Student: How can a binder bury greasy side chains without stranding their polar neighbours away from water? That is the problem at this mostly helical site on a histidine kinase dimerization/phospho-acceptor domain-containing protein from Gammaproteobacteria.

The target is: LEAERDLAITELRRLNETLEQHVDERSAELMKTEEKLRQSQKMEAVGQLTGGLAHDFNNLLAGISGSLELMQDRLKQNRITDVERYIKVALHASKRAAELTHRLLAFSRRQTLDPKPTDVGSLVDGMQELIQRSVGPAISLQVQHSPDLWVSRVDASQLENALLNLCI

The starting 71-residue minibinder is: SEIEVLIDLVSETIEALKSAGKEFKEAVKALEDEGGDEEIVEALKKQMPALSKEIKKAAKVVKDLKKLDKS

The predicted pose of the binder on its target:
């Protein structure tokens, strides 16, 4: 009788340990699945932005190319008067291209969640041109923030993703 | 001189294009390493030679401006 009770208690402990192991295994699988989903969502957002990037970059390069060719034609004709205008067009387009690629690289970086002290005001200021391009020229973008903003513990990459998604 | 100002502006254009090319290459590499869509990655890679072509065109404009500055 006492030996039968001790055996039953031992079997209940084994069942409880087996259940705890299954719960732990499922929790680990869920964590892996959540991370894969998060990475897939990040890559999908990057894919949507990059799906148009080749077209946008090609348009900027076409404008640069046209301006440079007009400069070359004017220089062969010794007509310097229009050259400054064409240089300024090429310079503006080149700076826009650099800004576009800079934001895409920052957005595309691989990161696990890593909350850090972050100056949110500076982060938003740095996103201004990417947001403007995403919403189009018909929308007037205005960025305002308090000069007294506290540093916040956030994952800067995730905040950037969330902000861009809300503006689109 | 007036031509030196123009040379400086085109040189600034070249630096902006080089900066864009460097970060574009890094972004494409990052997408490729994360298993990004192969068709999208290949389409983006095809833009890199076009950027180098524009840098060469801008360098030729600088050369031509320097010739005028000396004559």
């Amino acid at each position: 009788l006492e030996a039968e009770r001790d055996l039953a208690i031992t079997e209940l402990r084994r069942l409880n340990e087996t259940l705890e192991q299954h719960v732990d295994e499922r929790s680990a699988e869920l964590m892996k699945t959540e991370e894969k989903l998060r990475q897939s969502q990040k890559m999908e957002a990057v894919g949507q932005l990059t799906g148009g990037l080749a077209h946008d970059f090609n348009n900027l390069l076409a404008g640069i190319s046209g301006s440079l060719e007009l400069m070359q034609d004017r220089l062969k004709q010794n007509r310097i008067t229009d050259v400054e205008r064409y240089i300024k067009v090429a310079l503006h387009a080149s700076k826009r291209a650099a800004e576009l690629t800079h934001r895409l690289l920052a957005f595309s970086r691989r990161q696990t969640l890593d909350p850090k002290p972050t100056d949110v005001g500076s982060l938003v200021d740095g996103m201004q041109e990417l947001i403007q391009r995403s919403v189009g020229p018909a929308i007037s973008l205005q960025v305002q923030h308090s000069p007294d903003l506290w540093v916040s513990r956030v994952d800067a990459s995730q905040l950037e993703n969330a902000l861009l998604n809300l503006c689109i | 001189s007036e031509i030196e100002v123009l040379i400086d502006l085109v040189s600034e254009t070249i630096e902006a294009l080089k900066s864009a090319g460097k970060e574009f290459k890094e972004a494409v590499k990052a997408l490729e390493d994360e298993g990004g869509d192969e068709e999208i990655v290949e389409a983006l890679k095809k833009q890199m030679p076009a950027l180098s072509k524009e840098i060469k065109k801008a360098a030729k404009v600088v050369k031509d401006l320097k010739k005028l500055d000396k004559s």

Tutor: All the structures and binding effects here come from computation rather than measurement. The starting binder has no reliably predicted placement on the target.

Student: What does E26K do in the binder's first helix?

Tutor: Predicted binding is weaker. The charge reverses, but neither version docks convincingly, so contacts cannot explain why.

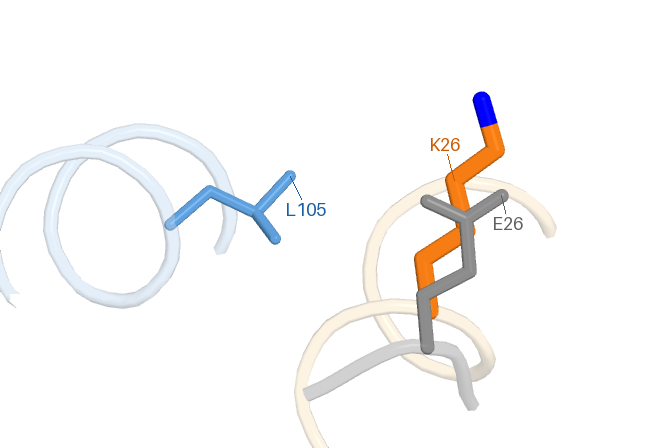
E26K is shown near target L105, with the old side chain gray, the new one orange and target residues blue. Only one of the repeated predictions is pictured each time, with dashes for its possible hydrogen bonds; the discussion ignores those that don't recur across predictions.

Student: And L9H+T13K, on the same helix?

Tutor: This design scores below the start. Both positions become more polar, but the placement stays uncertain and neither substitution can be singled out.

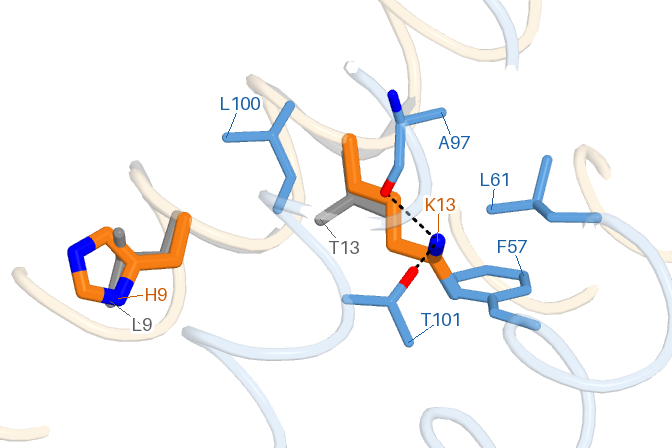
L9H+T13K is shown with target F57, L61, A97, L100 and T101, the old binder overlaid on the new pose.

Student: What about E12M+E26W?

Tutor: The pair is predicted to impair binding. Two first-helix acids become hydrophobic, again with no dependable structure to interpret.

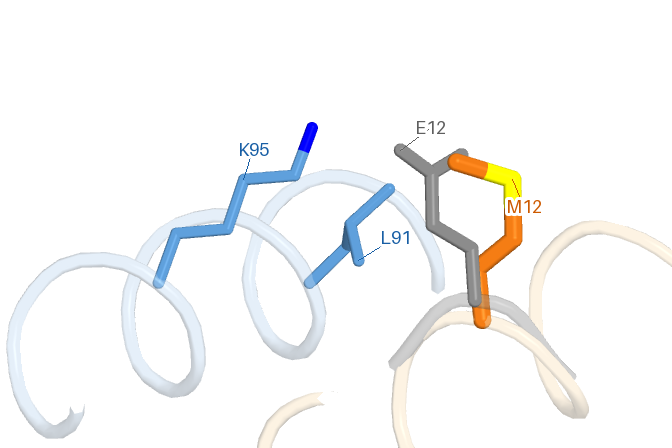
E12M is shown with target L91 and K95.

Student: How does A16N fare?

Tutor: Predicted binding is far stronger, and this becomes the working design. The binder now has a defined placement, with N16 in its first helix touching and hydrogen bonding to target S94. An amide can pair with a serine hydroxyl as alanine cannot, which may help fix the helix in place.

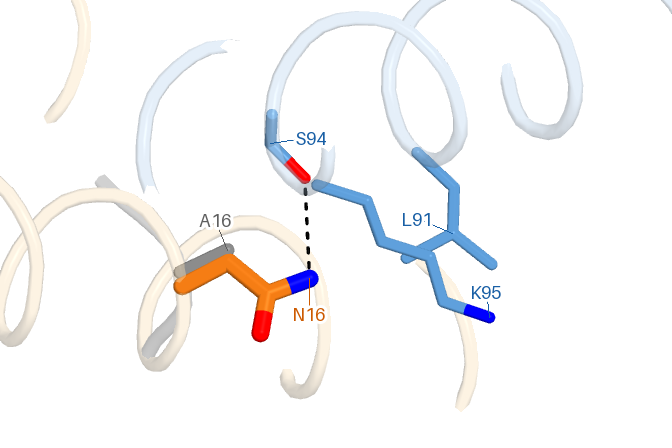
A16N is shown with target L91, S94 and K95.

Student: Suppose we add T13D+K57M, one on each helix?

Tutor: That gives a poorer predicted binder. D13 keeps target L91, leaves A90 and hydrogen bonds to S94, while binder N16 loses that serine. M57 still touches target L68 and E69, but lacks lysine's bond to S65 and salt bridge to E69. New polar links from binder E12 and E54 apparently do not compensate, and either substitution could be responsible.

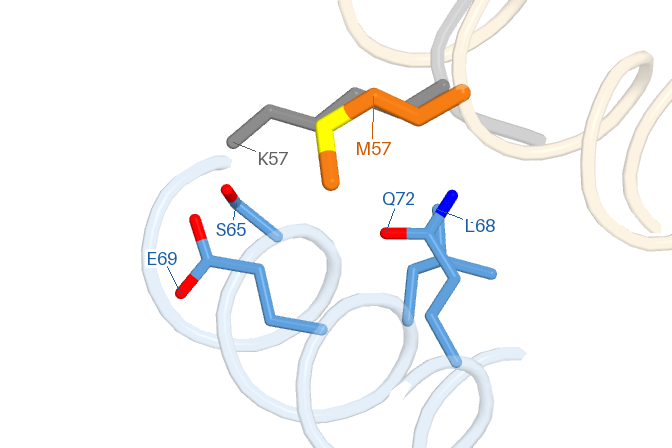
K57M is shown with target S65, L68, E69 and Q72.

Student: What happens with A27Q in the first helix?

Tutor: It scores far below the working design. Alanine nestles against target L104 and L105. Glutamine hydrogen bonds to target S108 but loses L104, and binder L17, A20 and E23 each lose packing too. The longer side chain probably pushes the helices apart.

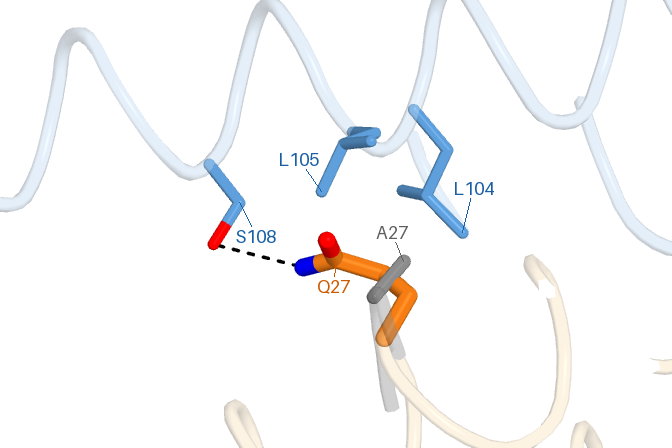
A27Q is shown with target L104, L105 and S108.

Student: And L31A, a turn further along?

Tutor: It is predicted to be harmful. Leucine rests on target S108, whereas alanine, seemingly too short, makes no lasting contact. Binder L17 also loses target I64.

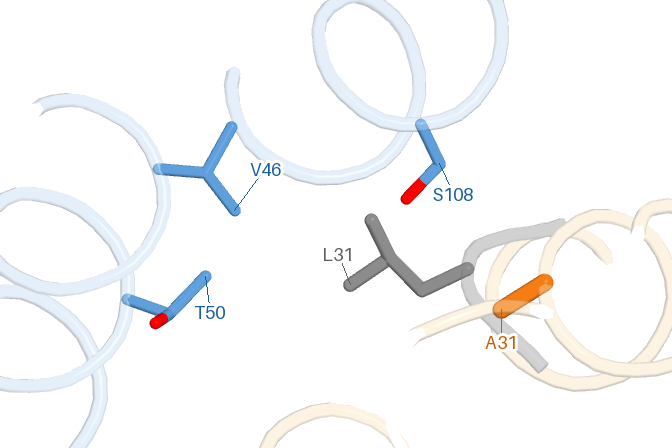
L31A is shown with target V46, T50 and S108.

Student: What does E54P do to the second helix?

Tutor: Predicted binding is about the same. Glutamate touches target I64 and hydrogen bonds to S65, while proline only grazes that area. Proline also tends to disturb helices, so this tolerance is unexplained. E54 stays.

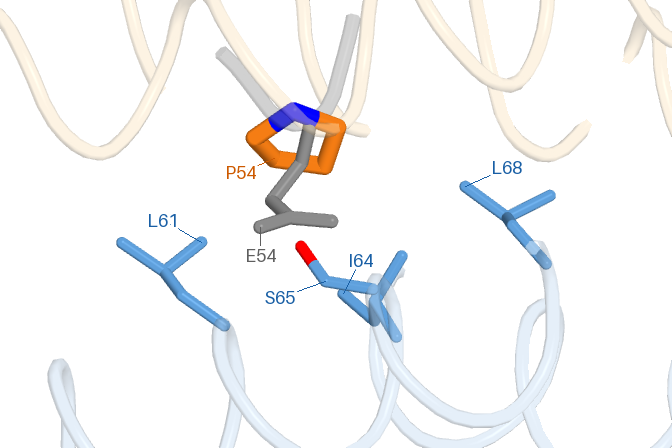
E54P is shown with target L61, I64, S65 and L68.

Student: How about F24L+I40A?

Tutor: Together they are predicted to improve binding greatly, and both join A16N in the working design. In the first helix, position 24 trades target T101 and L104 for F57. In the second, position 40 keeps target T50 and releases G47. Binder E23 gains a hydrogen bond to target T101, and binder I3 reaches target I80. Less bulk may let the helices settle better, but the credit belongs to the pair.

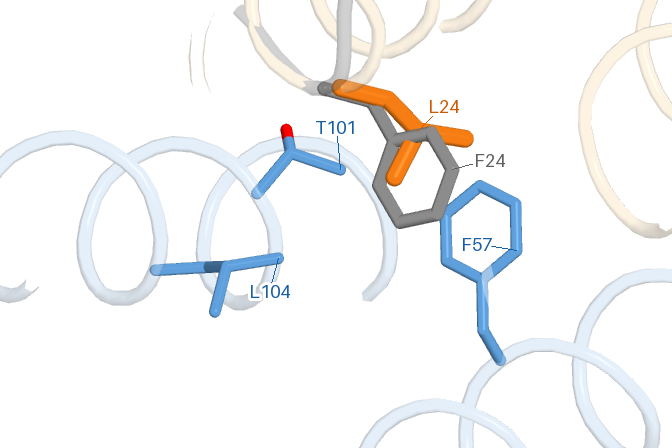
F24L is shown with target F57, T101 and L104.

Student: What comes of Q47F in the second helix?

Tutor: It scores about level with the working design and is not kept. Phenylalanine adds target A54 and L61 to glutamine's partners, F57 and N58. However, binder L24 loses target F57 and binder L44 loses target A54, so gains and losses may cancel.

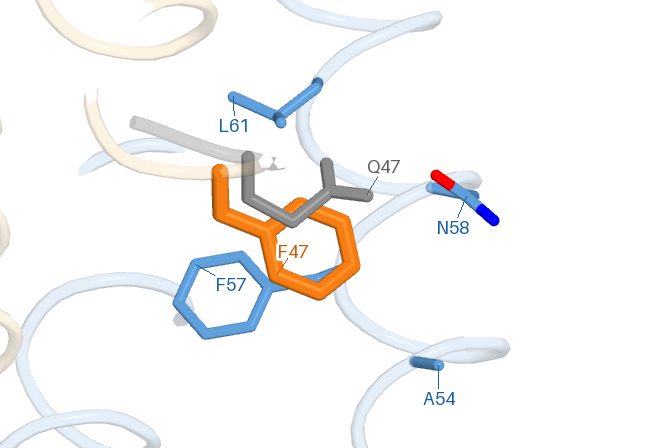
Q47F is shown with target A54, F57, N58 and L61.

Student: Back on the first helix, what about E26L?

Tutor: It is predicted to be harmless, without a gain. Leucine keeps the packing against target L105 but gives up the salt bridge to R109, suggesting that this charge pair is dispensable.

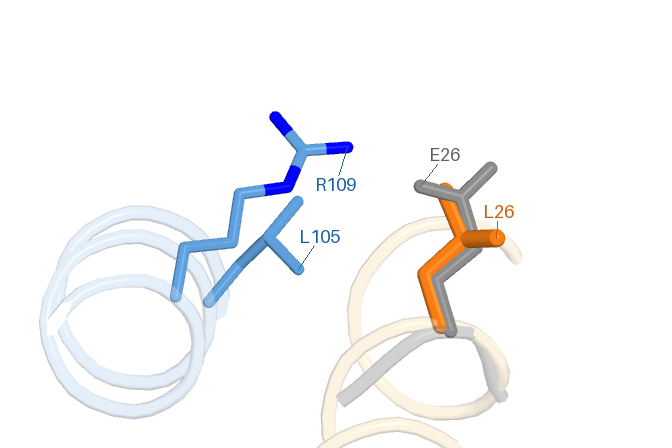
E26L is shown with target L105 and R109.

Student: And E26Y?

Tutor: Predicted binding again hardly moves, so E26 stays. Tyrosine lacks the salt bridge and only brushes target L105. The earlier lysine may have suffered from repulsion by target R109, though that design offers no trustworthy structure to check.

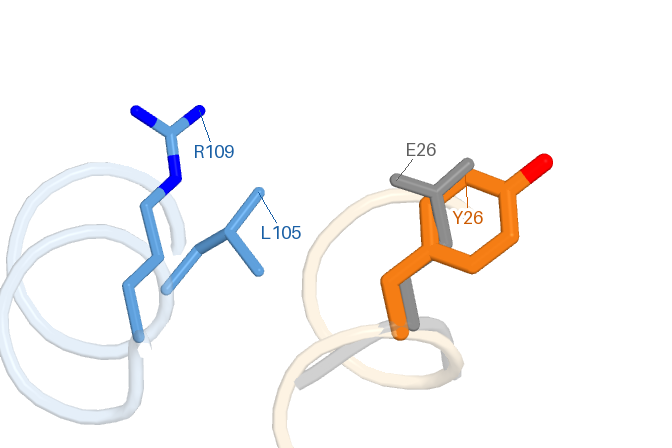
E26Y is shown with target L105 and R109.

Student: What does L9I change?

Tutor: It makes a poorer predicted binder. This first-helix position keeps target I87 and adds L91, so the contacts do not explain the decline. Isoleucine branches close to the backbone and favors helices less than leucine does, which might contribute.

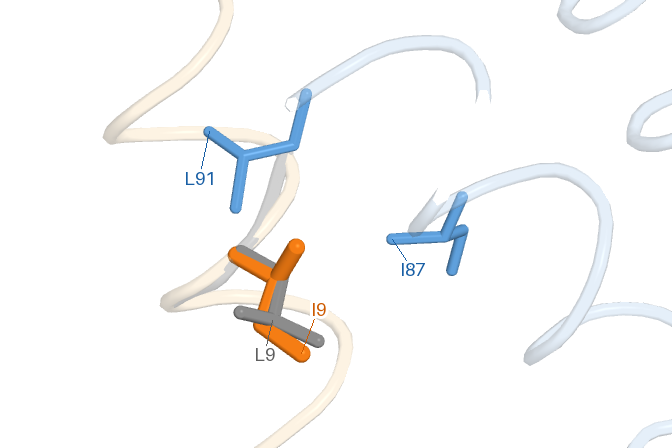
L9I is shown with target I87 and L91.

Student: How does A43L do in the second helix?

Tutor: It scores about the same and is left out. Either side chain merely skims target A54, so the added bulk seems to find little to grip.

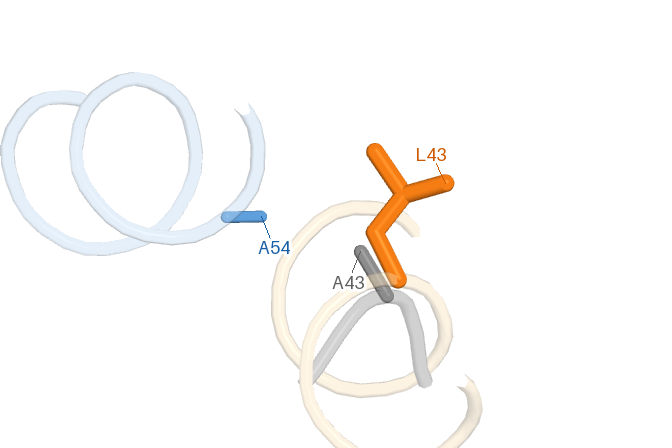
A43L is shown with target A54.

Student: What about reversing a charge with K57E?

Tutor: The reversal is predicted to be harmless, though it is not carried forward. Lysine's links to target S65, L68 and E69 give way to a hydrogen bond with Q72, and binder V61 picks up target M71. These new contacts may offset the losses.

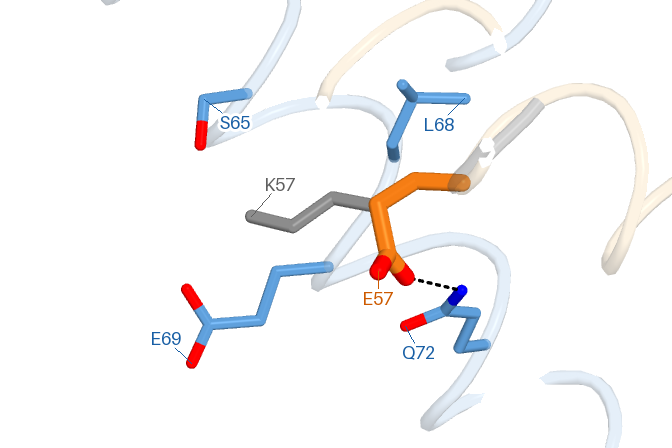
K57E is shown with target S65, L68, E69 and Q72.

Student: And L44Y+L65F, both in the second helix?

Tutor: Predicted binding is far weaker. Beforehand, L44 fits among target T50, A54 and L104, and binder L65 lies against target L75. With both rings, the binder no longer has a credible placement. Crowding is plausible, but cannot be pinned on either position.

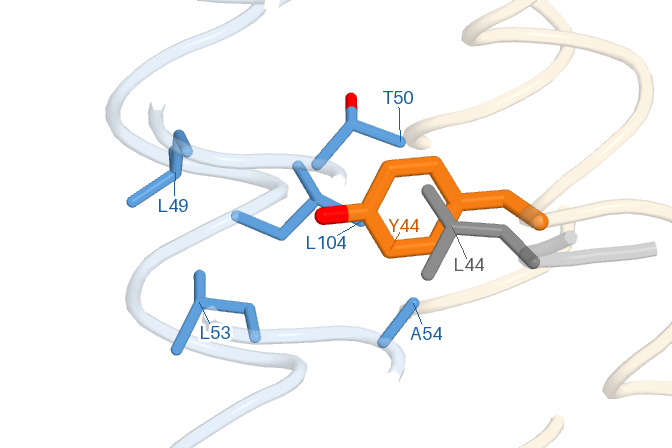
L44Y is shown with target L49, T50, L53, A54 and L104.

Student: What does E34N do at the end of the first helix?

Tutor: It is predicted to be helpful and enters the working design. Glutamate's hydrogen bond to target Q111 is replaced by one from asparagine to the backbone of target S108. A shorter side chain holding the backbone may make a steadier link. Binder E2, D64 and L68 also gain packing, while I3, L6 and V61 lose some.

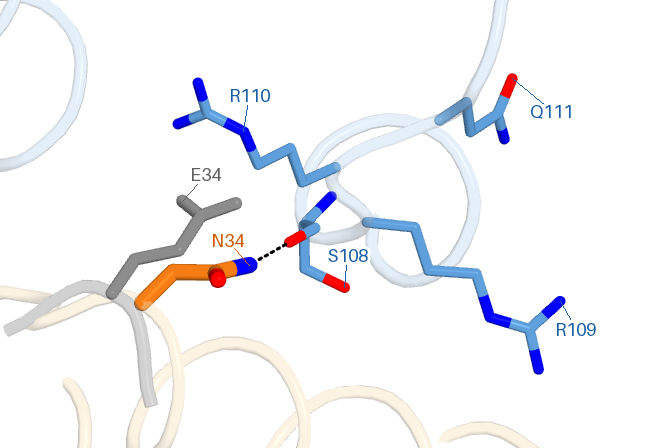
E34N is shown with target S108, R109, R110 and Q111.

Student: Which design is best overall?

Tutor: A16N+F24L+E34N+I40A, which scores far above the start and has a confidently predicted interface.

Its sequence is: SEIEVLIDLVSETIENLKSAGKELKEAVKALEDNGGDEEAVEALKKQMPALSKEIKKAAKVVKDLKKLDKS

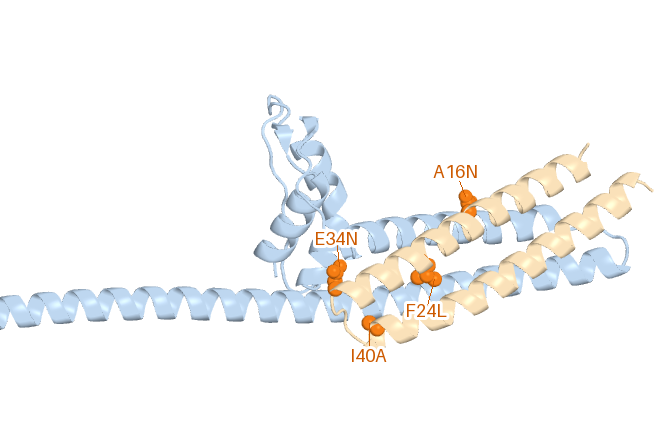
The final complex is shown with the target pale blue, the binder pale orange and the substituted side chains as orange spheres.

Student: So what does this target want from a binder?

Tutor: The predictions favor two helices with closely fitting aliphatic side chains and a few well-placed polar ones. On the binder's first helix, L9, V10, T13 and L17 cover the patch formed by target I87, A90, L91 and I64. Short amides suit binder positions 16 and 34, bonding to target S94 and the S108 backbone, while binder E23 bonds to target T101 and H102. Binder position 27 favors a small alanine against target L104 and L105, whereas 31 favors the reach of leucine.

Binder L24 and A40 are favored as a pair, meeting target F57 and T50. Along the second helix, L44, L51, A58 and L65 continue the hydrophobic strip over target A54, L61, L68 and L75. Binder positions 43, 47, 54 and 57 each tolerate the single substitution discussed, and 26 accepts leucine or tyrosine.

The predictions argue against glutamine at binder position 27, alanine at 31, isoleucine at 9, paired aromatics at 44 and 65, and, with no structure to explain it, lysine at 26. They also suggest protecting the N16 hydrogen bond, and weighing any new contact against those it displaces.